Client: A methionine sits beside a cluster of glutamates at the site I want an antibody Fv to bind. The target is a bacterial DUF4440 domain-containing protein.

Target sequence: MVHLLKPLPALTALLLITAMAGGAPAQERRDIPALTVHGEPAQAGDAAGIADFIDDYRAAWGMQDTETLMALHTADTEWINAYARIFQGREPLGEFLETRLFPGFDASVSQGEADNMTVISTRHIGNDGAVVHLYTDSDRGAAANPGEPLRRVHFHLVLERAGAGWQIAHTVIMDART

Starting Fv: VH: QVQLKESGPGLVAPSQSLSITCTVSGFTKVWVIYNWVRQPPGKGLEWLGMIFSSGSTAYNSALKSRLSISKDNSKSQVFLKMNSLHTDDTARYYCARIKARTLDYWGQGTTLTVSS VL: DIQMTQSPASLSASVGETVTITCRASGNVKGILAWYQQKQGKSPQLLVYYASFLADGVPSRFSGSGSGTQYSLKINSLQPEDFGSYYCQHALDAPWTFGGGTKLEIK

Modelled complex:
């Protein structure tokens, strides 16, 4: 016990044992960071508008509602997933989701991802931009780390103002590797 | 409000071709898939095919050699064409739209009778 | 192609009874299954989507269940307005095949 030579290392070792015991159940999620907001909203109501947008996104994703999902994207949207597969434009993205991604898995997978979606941060950029960082636990394919029951997935949604609302200009999806 | 309305010839002789038009009104969606479904008198529903937003199509495997689905976005119209008609093609023909992988927007349908 | 086998083909029941209609898929449809009601002379109307979710305005006496290849529609406390035909459909991928239908008649 090298950490017993310093009070903090011994307490750290005990905390690791306690954390391991507390985290032993196979279905327990990793700790989710508290919500962070960066920058200032450009207009009154922007924060609420983005929250409403994310609620719409979550609902459409959970129901595999490709028509509504595509309405939430700009025409020239870009989408990149955890395997660096890239779609440029709303048309090829929608066809991919409808014909390949969604039917590749049980309907419960999208429902679970939507239920688990949590906003980690929102960053306001200038007058017309925002980036939303989402986290979810996913049964869509194998977890990246041995022994984990679900994939830990992060989304960055780059939003641009569209009239009174918002649209996704760019989506980045990444697996947590460690 | 979104409405779908089918129009077609009503009566056609065997071996001729069918053309049915689905006219869409109240439409504001930027990405949509249309389906064609038929129902012979007193019988069940039969899926015929679909057309994607891109113009790509998929068809009922048994009918695929006789079917063609197309659209004209400038007129908000979707077309069903069927060649080499048989009396067994007598049915009510519906167009329908997808919402969340269901057909929750149906037209009233139009009846086609194939007889000599 | 996935085929949908629906049973029974016809069913008679009294008001207030509970009925169950079943639908079997020839392959796993991954919970992507809908139920439609069709009144005579009318277009079909969506009742249930994703096997178990009720469409807007559908009474809670309707319930859907199932997974994989086996699905059911249950109507509790049957009402006179429930008379008509019922169809299941998978919407996993093309072709989006329908079941053969169930005609529900009230005694």
């Amino acid at each position: 016990m090298v950490h017993l030579l310093k009070p903090l290392p011994a307490l750290t070792a005990l905390l690791l044992i306690t954390a391991m015991a507390g985290g032993a159940p196979a279905q327990e999620r990793r700790d989710i960071p508290a919500l962070t907001v960066h920058g200032e909203p450009a207009q009154a109501g922007d924060a609420a508008g983005i929250a409403d947008f994310i609620d719409d996104y979550r609902a459409a994703w959970g129901m595999q509602d490709t028509e509504t999902l595509m309405a939430l994207h700009t025409a020239d949207t870009e989408w990149i997933n955890a395997y660096a597969r890239i779609f440029q434009g709303r048309e090829p993205l929608g066809e991919f989701l409808e014909t390949r991604l969604f039917p590749g898995f049980d309907a419960s997978v999208s429902q679970g991802e939507a239920d688990n979606m949590t906003v980690i941060s929102t960053r306001h950029i200038g007058n017309d931009g925002a980036v939303v960082h989402l986290y979810t636990d996913s049964d869509r394919g194998a977890a990246a780390n041995p022994g984990e029951p679900l994939r830990r997935v992060h989304f960055h949604l780059v939003l641009e103002r569209a009239g009174a609302g918002w649209q996704i200009a760019h989506t980045v999806i990444m697996d947590a590797r460690t | 409000q979104v409405q779908l309305k089918e129009s077609g010839p009503g009566l056609v002789a065997p071996s001729q071709s069918l053309s049915i038009t689905c006219t869409v009104s109240g439409f504001t969606k930027v990405w949509v898939i249309y389906n064609w479904v038929r129902q012979p008198p007193g019988k069940g529903l039969e899926w015929l095919g679909m057309i994607f937003s891109s113009g790509s199509t998929a068809y009922n495997s048994a009918l695929k050699s006789r079917l063609s689905i197309s659209k004209d976005n400038s007129k908000s119209q979707v077309f069903l064409k069927m060649n080499s008609l048989h009396t067994d093609d007598t049915a009510r023909y519906y167009c329908a739209r997808i919402k969340a992988r269901t057909l929750d927007y149906w037209g009233q349908g139009t009846t086609l009778t194939v007889s000599s | 192609d996935i085929q949908m086998t629906q049973s029974p083909a016809s069913l008679s029941a009294s008001v207030g009874e509970t009925v169950t209609i079943t639908c079997r898929a020839s392959g796993n449809v991954k919970g992507i299954l809908a139920w439609y009601q069709q009144k005579q002379g009318k277009s079909p109307q969506l009742l249930v989507y994703y096997a178990s979710f009720l469409a807007d305005g559908v009474p809670s006496r309707f319930s859907g269940s199932g997974s994989g290849t086996q699905y059911s529609l249950k109507i509790n406390s049957l009402q006179p307005e429930d008379f008509g035909s019922y169809y299941c459909q998978h919407a996993l991928d093309a072709p989006w095949t329908f079941g053969g239908g169930t005609k529900l008649e009230i005694k």

Consultant: Every structure and outcome here is a model prediction, not an experimental finding. Numbering is sequential along each chain; binder residues are marked heavy or light, and the rest are the target's. The light chain covers that methionine, Met63, and the stretch around Pro103, while the heavy chain faces Asp65, Glu67, Glu91, Glu95 and Glu98.

Client: Judge heavy serine 54 to tyrosine: does binding drop?

Consultant: Yes, predicted binding drops sharply. This CDR-H2 serine hydrogen-bonds to Glu95, and with tyrosine the complex cannot be placed reliably. The ring may be too bulky here.

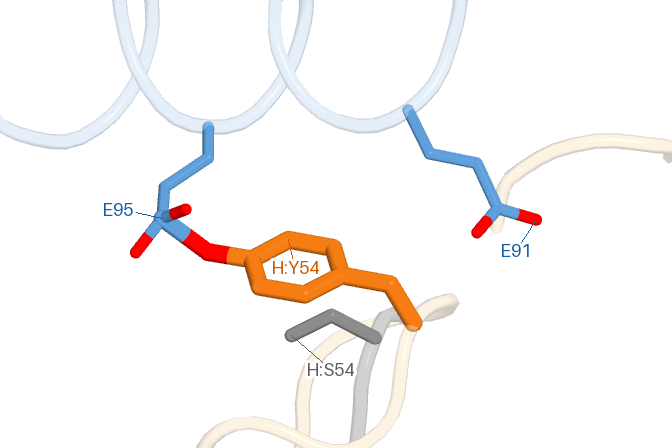
Heavy serine 54 to tyrosine near Glu91 and Glu95, with the old side chain gray, the new one orange and target residues blue. Dashes in these pictures mark polar contacts in a single prediction; the text counts only contacts that most of the models share.

Client: I'm deciding whether to order light leucine 92 to phenylalanine. Does it bind better or worse?

Consultant: Far worse, by prediction. Either side chain rests against Pro103 from CDR-L3, but light Lys30 loses its hydrogen bond to that proline's backbone. The larger ring may nudge the two apart.

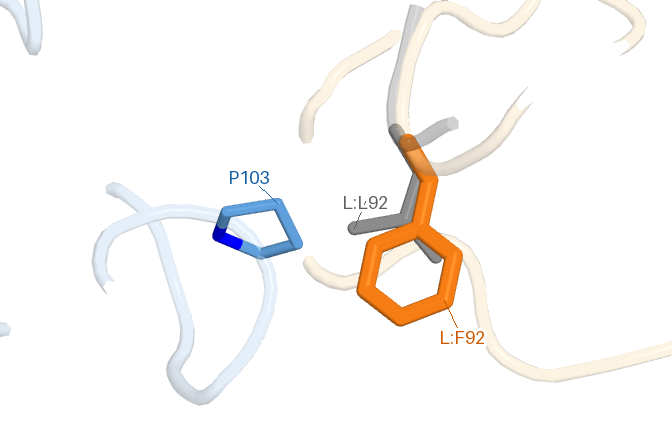
Light leucine 92 to phenylalanine beside target Pro103.

Client: Does heavy arginine 101 to phenylalanine push affinity up or down?

Consultant: Down, steeply, in the model. This CDR-H3 arginine touches Gln64 and holds Glu98 through a salt bridge and a hydrogen bond to its backbone. Phenylalanine can form neither bond, which may be why no dependable binding arrangement emerges.

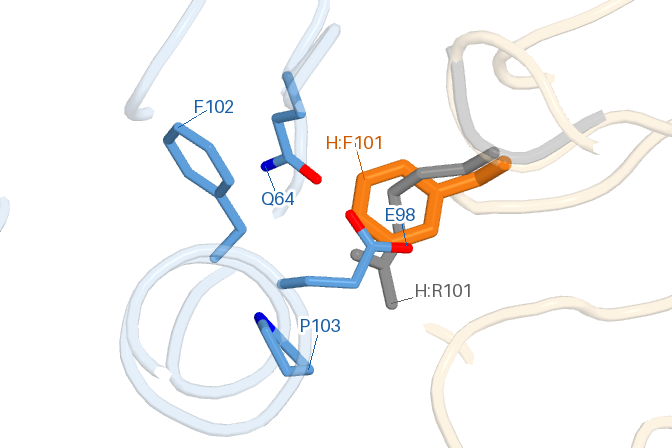
Heavy arginine 101 to phenylalanine, overlaid on the earlier pose, with target Gln64 and Glu98.

Client: Does binding drop with heavy arginine 97 to lysine?

Consultant: No, it is predicted to climb, and this variant becomes the working design. Both residues form a salt bridge from CDR-H3 to Glu67, so the contacts do not explain the gain.

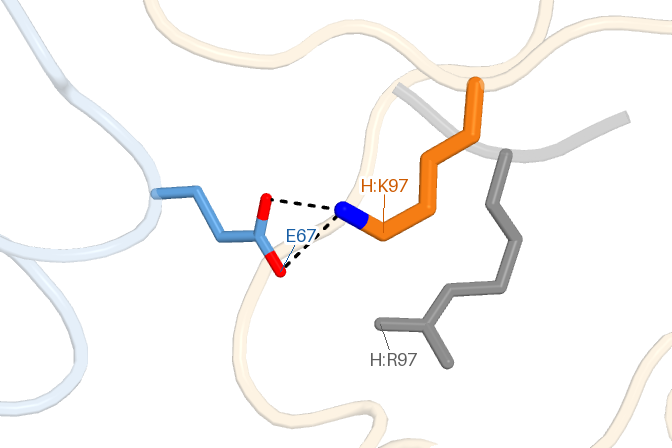
Heavy arginine 97 to lysine opposite target Glu67.

Client: Is a variant with heavy serine 56 to asparagine, heavy lysine 99 to tyrosine and light phenylalanine 53 to histidine better or worse?

Consultant: Worse; modelled binding drops. Heavy Asn56 keeps the hydrogen bond to Glu95, but heavy Tyr99 merely leans on Asp65, giving up lysine's salt bridge there and its hydrogen bond to Thr68. Light His53 only grazes Gln111, where phenylalanine sits snugly. The lost charge is a plausible cause, though it is not isolated.

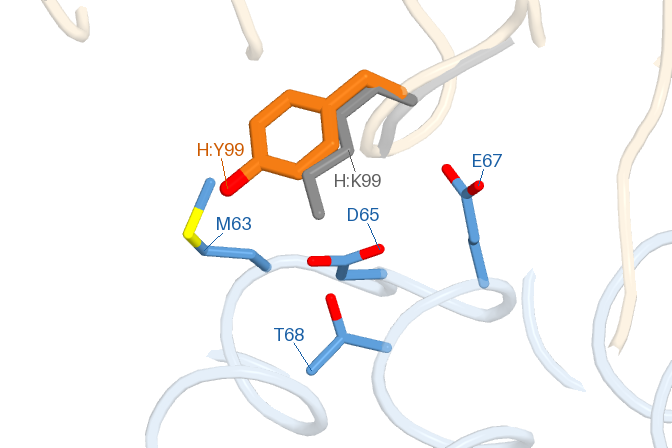
Heavy lysine 99 to tyrosine near target Asp65 and Thr68.

Client: Which way does affinity go with heavy serine 56 to arginine, heavy arginine 101 to phenylalanine and light tyrosine 50 to glutamine?

Consultant: Far down, the prediction says, with no trustworthy placement. The original residues bond to Glu95, Glu98 and the Met63 backbone, respectively. Heavy Phe101 is damaging alone, so the other substitutions cannot be judged.

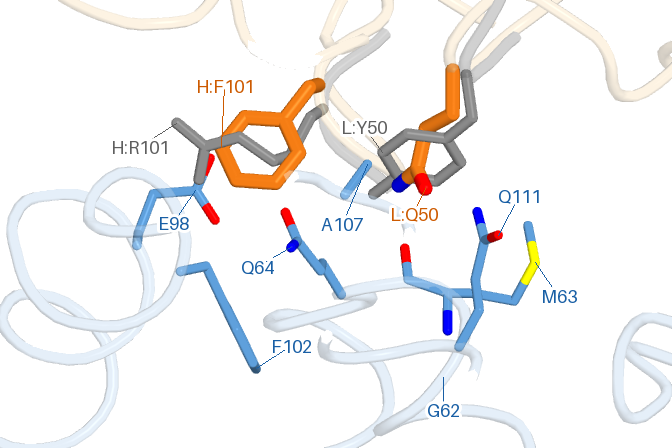
Heavy arginine 101 to phenylalanine and light tyrosine 50 to glutamine, overlaid on the earlier pose, with target Met63 and Glu98.

Client: Judge heavy serine 54 to arginine, heavy serine 56 to proline and light phenylalanine 53 to leucine: does binding drop?

Consultant: Yes, computed binding falls heavily, and the binder's position is uncertain. Both hydroxyls that bond to Glu95 are gone, as is the ring against Gln111. Adding positive charge near glutamates apparently does not compensate.

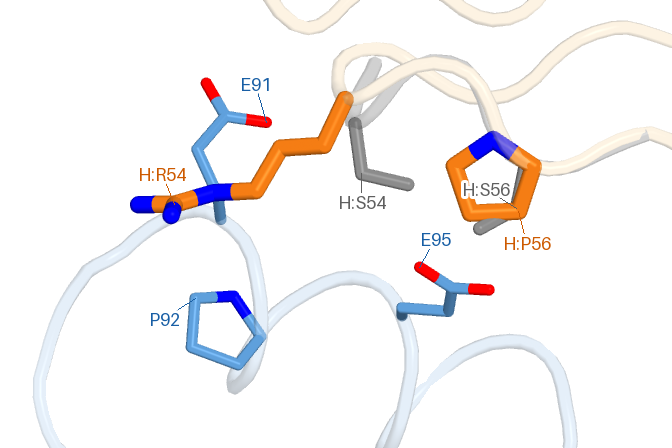
Heavy serine 54 to arginine and serine 56 to proline, overlaid on the earlier pose, with target Glu91 and Glu95.

Client: I'm considering heavy tryptophan 31 to tyrosine. Better or worse?

Consultant: Neither; predicted binding is about the same, and tryptophan stays. Both rings lie against Thr66, Met70, Glu91 and Gly94 from CDR-H1. Tyrosine trades contact with Arg90 and Glu98 for a hydrogen bond to the Glu95 backbone. Elsewhere, heavy Phe52 reaches Glu98 and heavy Lys99 pairs with Glu67, while light Lys30 loses its packing against Gly104. These changes may cancel out.

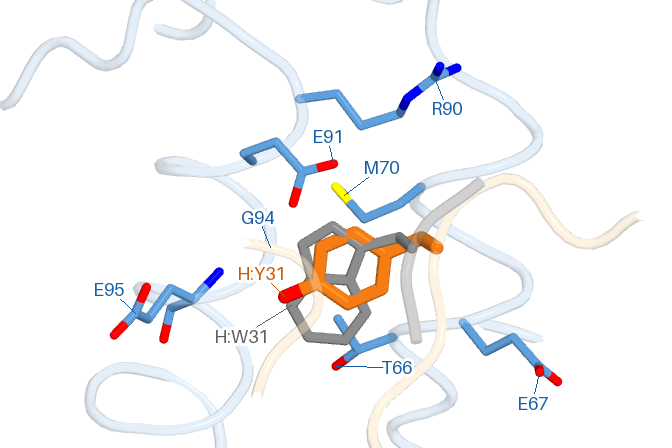
Heavy tryptophan 31 to tyrosine among target Thr66, Met70, Gly94 and Glu95.

Client: I'd welcome your opinion on light asparagine 28 to leucine, light tyrosine 49 to tryptophan and light tyrosine 50 to proline. Up or down?

Consultant: Up, in predicted affinity, and all three enter the working design. Light 28 has no lasting target contact either way, and light Trp49, in the framework, covers Met63 as tyrosine does. Light Pro50 in CDR-L2 keeps Ala107 but gives up Gln64 and Met63, including the backbone hydrogen bond. Heavy Ser56 also releases Glu95. The contacts offer no clear reason for the gain.

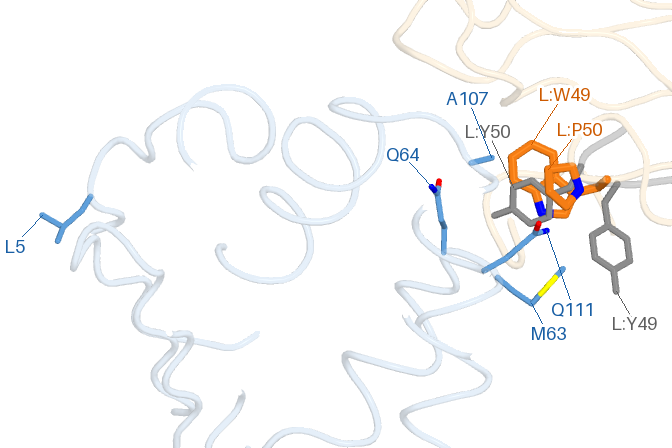
Light tyrosine 50 to proline and tyrosine 49 to tryptophan near target Met63 and Ala107.

Client: Does heavy alanine 100 to lysine make binding drop?

Consultant: Yes, a large drop is predicted. Both residues touch Met63 and Asp65, but neighbouring heavy Lys99 loses its packing against Asp65, while heavy Lys29 gains contact with Glu67. A long side chain may crowd CDR-H3 despite its complementary charge.

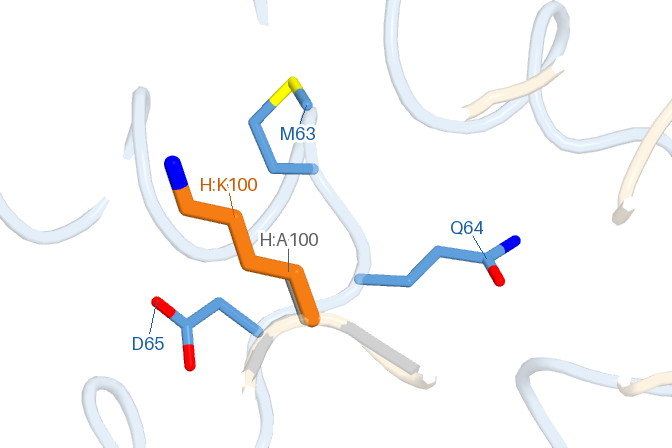
Heavy alanine 100 to lysine beside target Met63 and Asp65.

Client: Would light proline 50 to tyrosine bind better or worse than the working design?

Consultant: Far worse, as modelled. Tyrosine keeps Ala107 and adds packing and hydrogen bonds with Gln64 and Met63, while heavy Arg101 loses touch with Gln64. With light Trp49 and Leu28 present, proline is preferred despite touching less, perhaps because it shapes the loop.

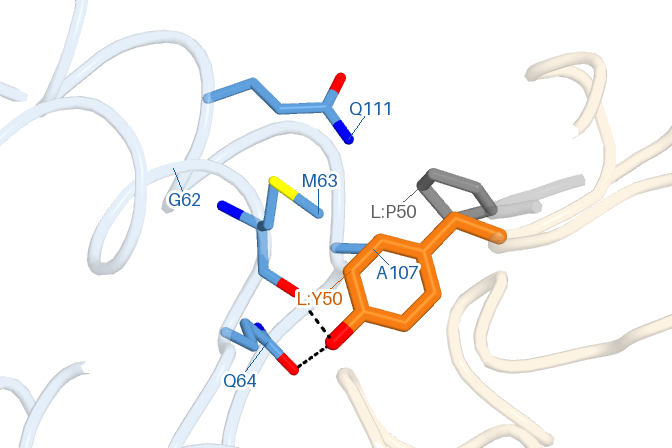
Light proline 50 to tyrosine near target Met63, Gln64 and Ala107.

Client: Does heavy lysine 97 to arginine move affinity up or down?

Consultant: Down, by prediction. The Glu67 salt bridge persists, so the reason remains unclear, but both directions of this swap favor lysine.

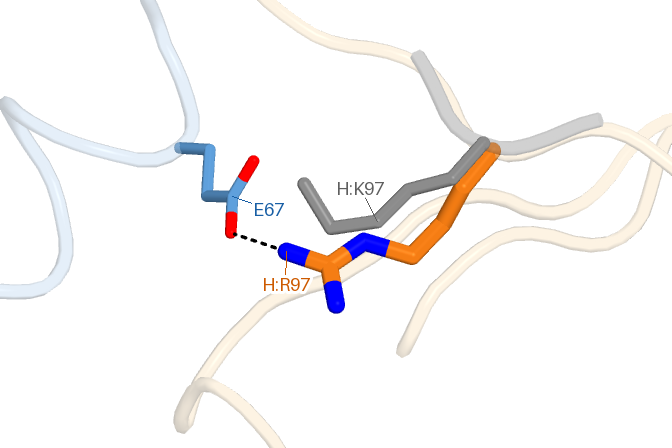
Heavy lysine 97 to arginine opposite target Glu67.

Client: Judge heavy isoleucine 98 to leucine, light proline 50 to tyrosine and light aspartate 93 to isoleucine: does binding drop?

Consultant: Yes, expected binding drops. Heavy 98 only brushes Glu67 and Glu98 either way, light Tyr50 exchanges Ala107 for Met63, and light Ile93 newly meets Pro103. Heavy Val30, Trp31 and Ser54 gain contacts with Ala71, Arg90 and Glu91, respectively. Losing the proline probably outweighs these additions.

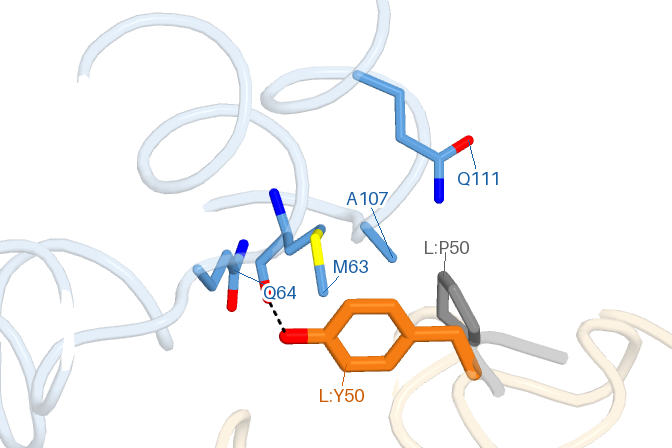
Light proline 50 to tyrosine with target Met63 and Ala107.

Client: Suppose I order heavy tryptophan 31 to tyrosine, heavy alanine 100 to lysine and light isoleucine 32 to valine. Better or worse?

Consultant: Much worse in predicted binding, with no convincing fit to the target. Light Ile32 only skims Gln64 and the region around Pro103, and heavy Tyr31 alone is neutral in an earlier background. That points to heavy Lys100, which replaces the small residue against Met63 and Asp65 and is harmful by itself.

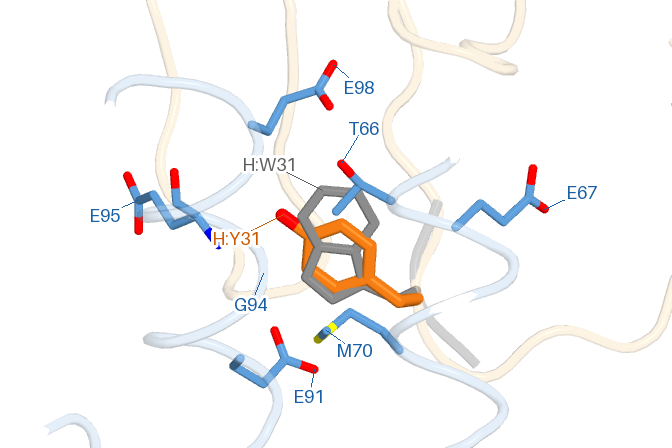
Heavy tryptophan 31 to tyrosine near target Thr66, Met70 and Glu98.

Client: Is affinity up or down with heavy serine 54 to threonine, heavy lysine 97 to arginine and light leucine 92 to asparagine?

Consultant: Computed affinity is far down. Their contacts with Glu95, Glu67 and Pro103 survive, heavy Thr54 adds packing against Glu91 and Glu95, and heavy Ser56 regains Glu95, so contacts explain little. Heavy Arg97 is unfavorable alone; threonine's extra methyl or a polar group against Pro103 may add to the cost.

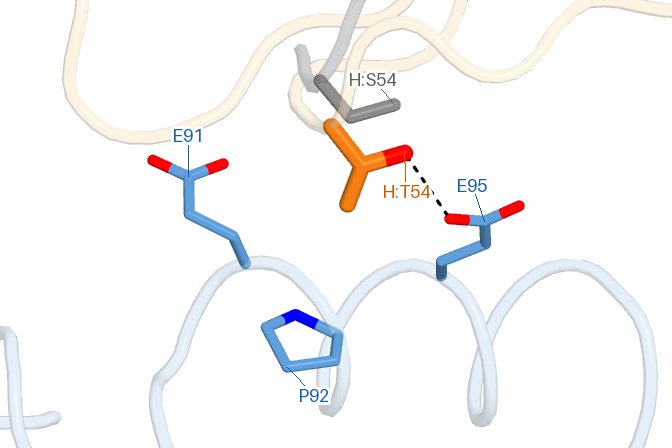
Heavy serine 54 to threonine beside target Glu91 and Glu95.

Client: Does binding drop with heavy tryptophan 31 to tyrosine, heavy phenylalanine 52 to leucine and light leucine 92 to asparagine?

Consultant: Yes, it drops in the model. Heavy Tyr31 leaves Glu98 and bonds to the Gly94 and Glu95 backbones, heavy 52 shifts from Thr99 to Glu95, and light Asn92 stays on Pro103. Heavy Val30 gains Ala71, while heavy Ser54 and Ser56 add hydrogen bonds. Reduced hydrophobic surface may outweigh those gains, though no single substitution can be blamed.

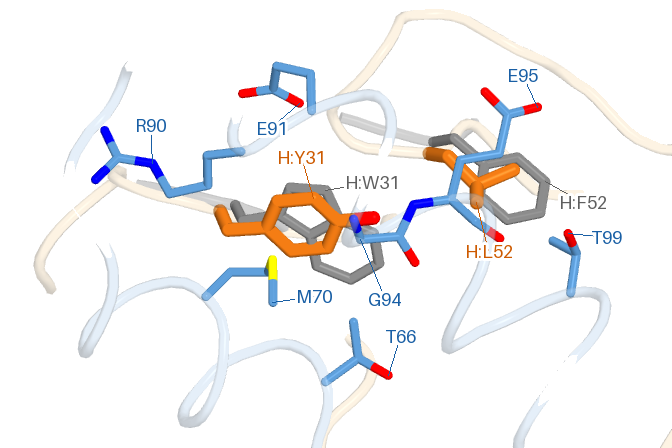
Heavy tryptophan 31 to tyrosine and phenylalanine 52 to leucine near target Gly94, Glu95 and Thr99.

Client: Which design comes out best overall?

Consultant: The one with heavy Lys97 and light Leu28, Trp49 and Pro50, which is predicted to bind far better than the start.

Its sequence: VH: QVQLKESGPGLVAPSQSLSITCTVSGFTKVWVIYNWVRQPPGKGLEWLGMIFSSGSTAYNSALKSRLSISKDNSKSQVFLKMNSLHTDDTARYYCAKIKARTLDYWGQGTTLTVSS VL: DIQMTQSPASLSASVGETVTITCRASGLVKGILAWYQQKQGKSPQLLVWPASFLADGVPSRFSGSGSGTQYSLKINSLQPEDFGSYYCQHALDAPWTFGGGTKLEIK

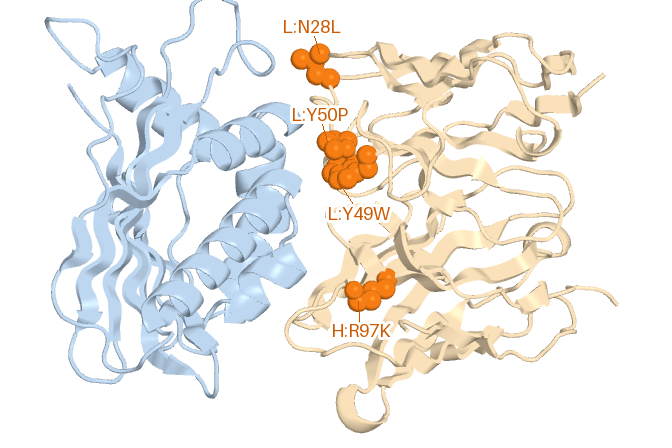
The final complex, with the target pale blue, the binder pale orange and side chains that differ from the start as orange spheres.

Client: So what does this target want from a binder?

Consultant: The predictions favor precisely placed positive charges in CDR-H3: heavy Lys97 at Glu67, heavy Lys99 at Asp65 and heavy Arg101 at Glu98, with a small alanine at heavy 100. They favor an aromatic ring at heavy 31 against Thr66, Met70 and Gly94, and a small hydroxyl at heavy 54 for Glu95. The preferred light chain has Trp49 over the target's Met63, proline at light 50, leucine at light 92 against Pro103, and light Lys30 bonding to the nearby target backbone.

They argue against extra bulk at heavy 54, heavy 100 or light 92, against arginine at heavy 97, and against replacing the CDR-H3 charges with rings. Extra contacts or extra positive charge alone are no assurance of better predicted binding.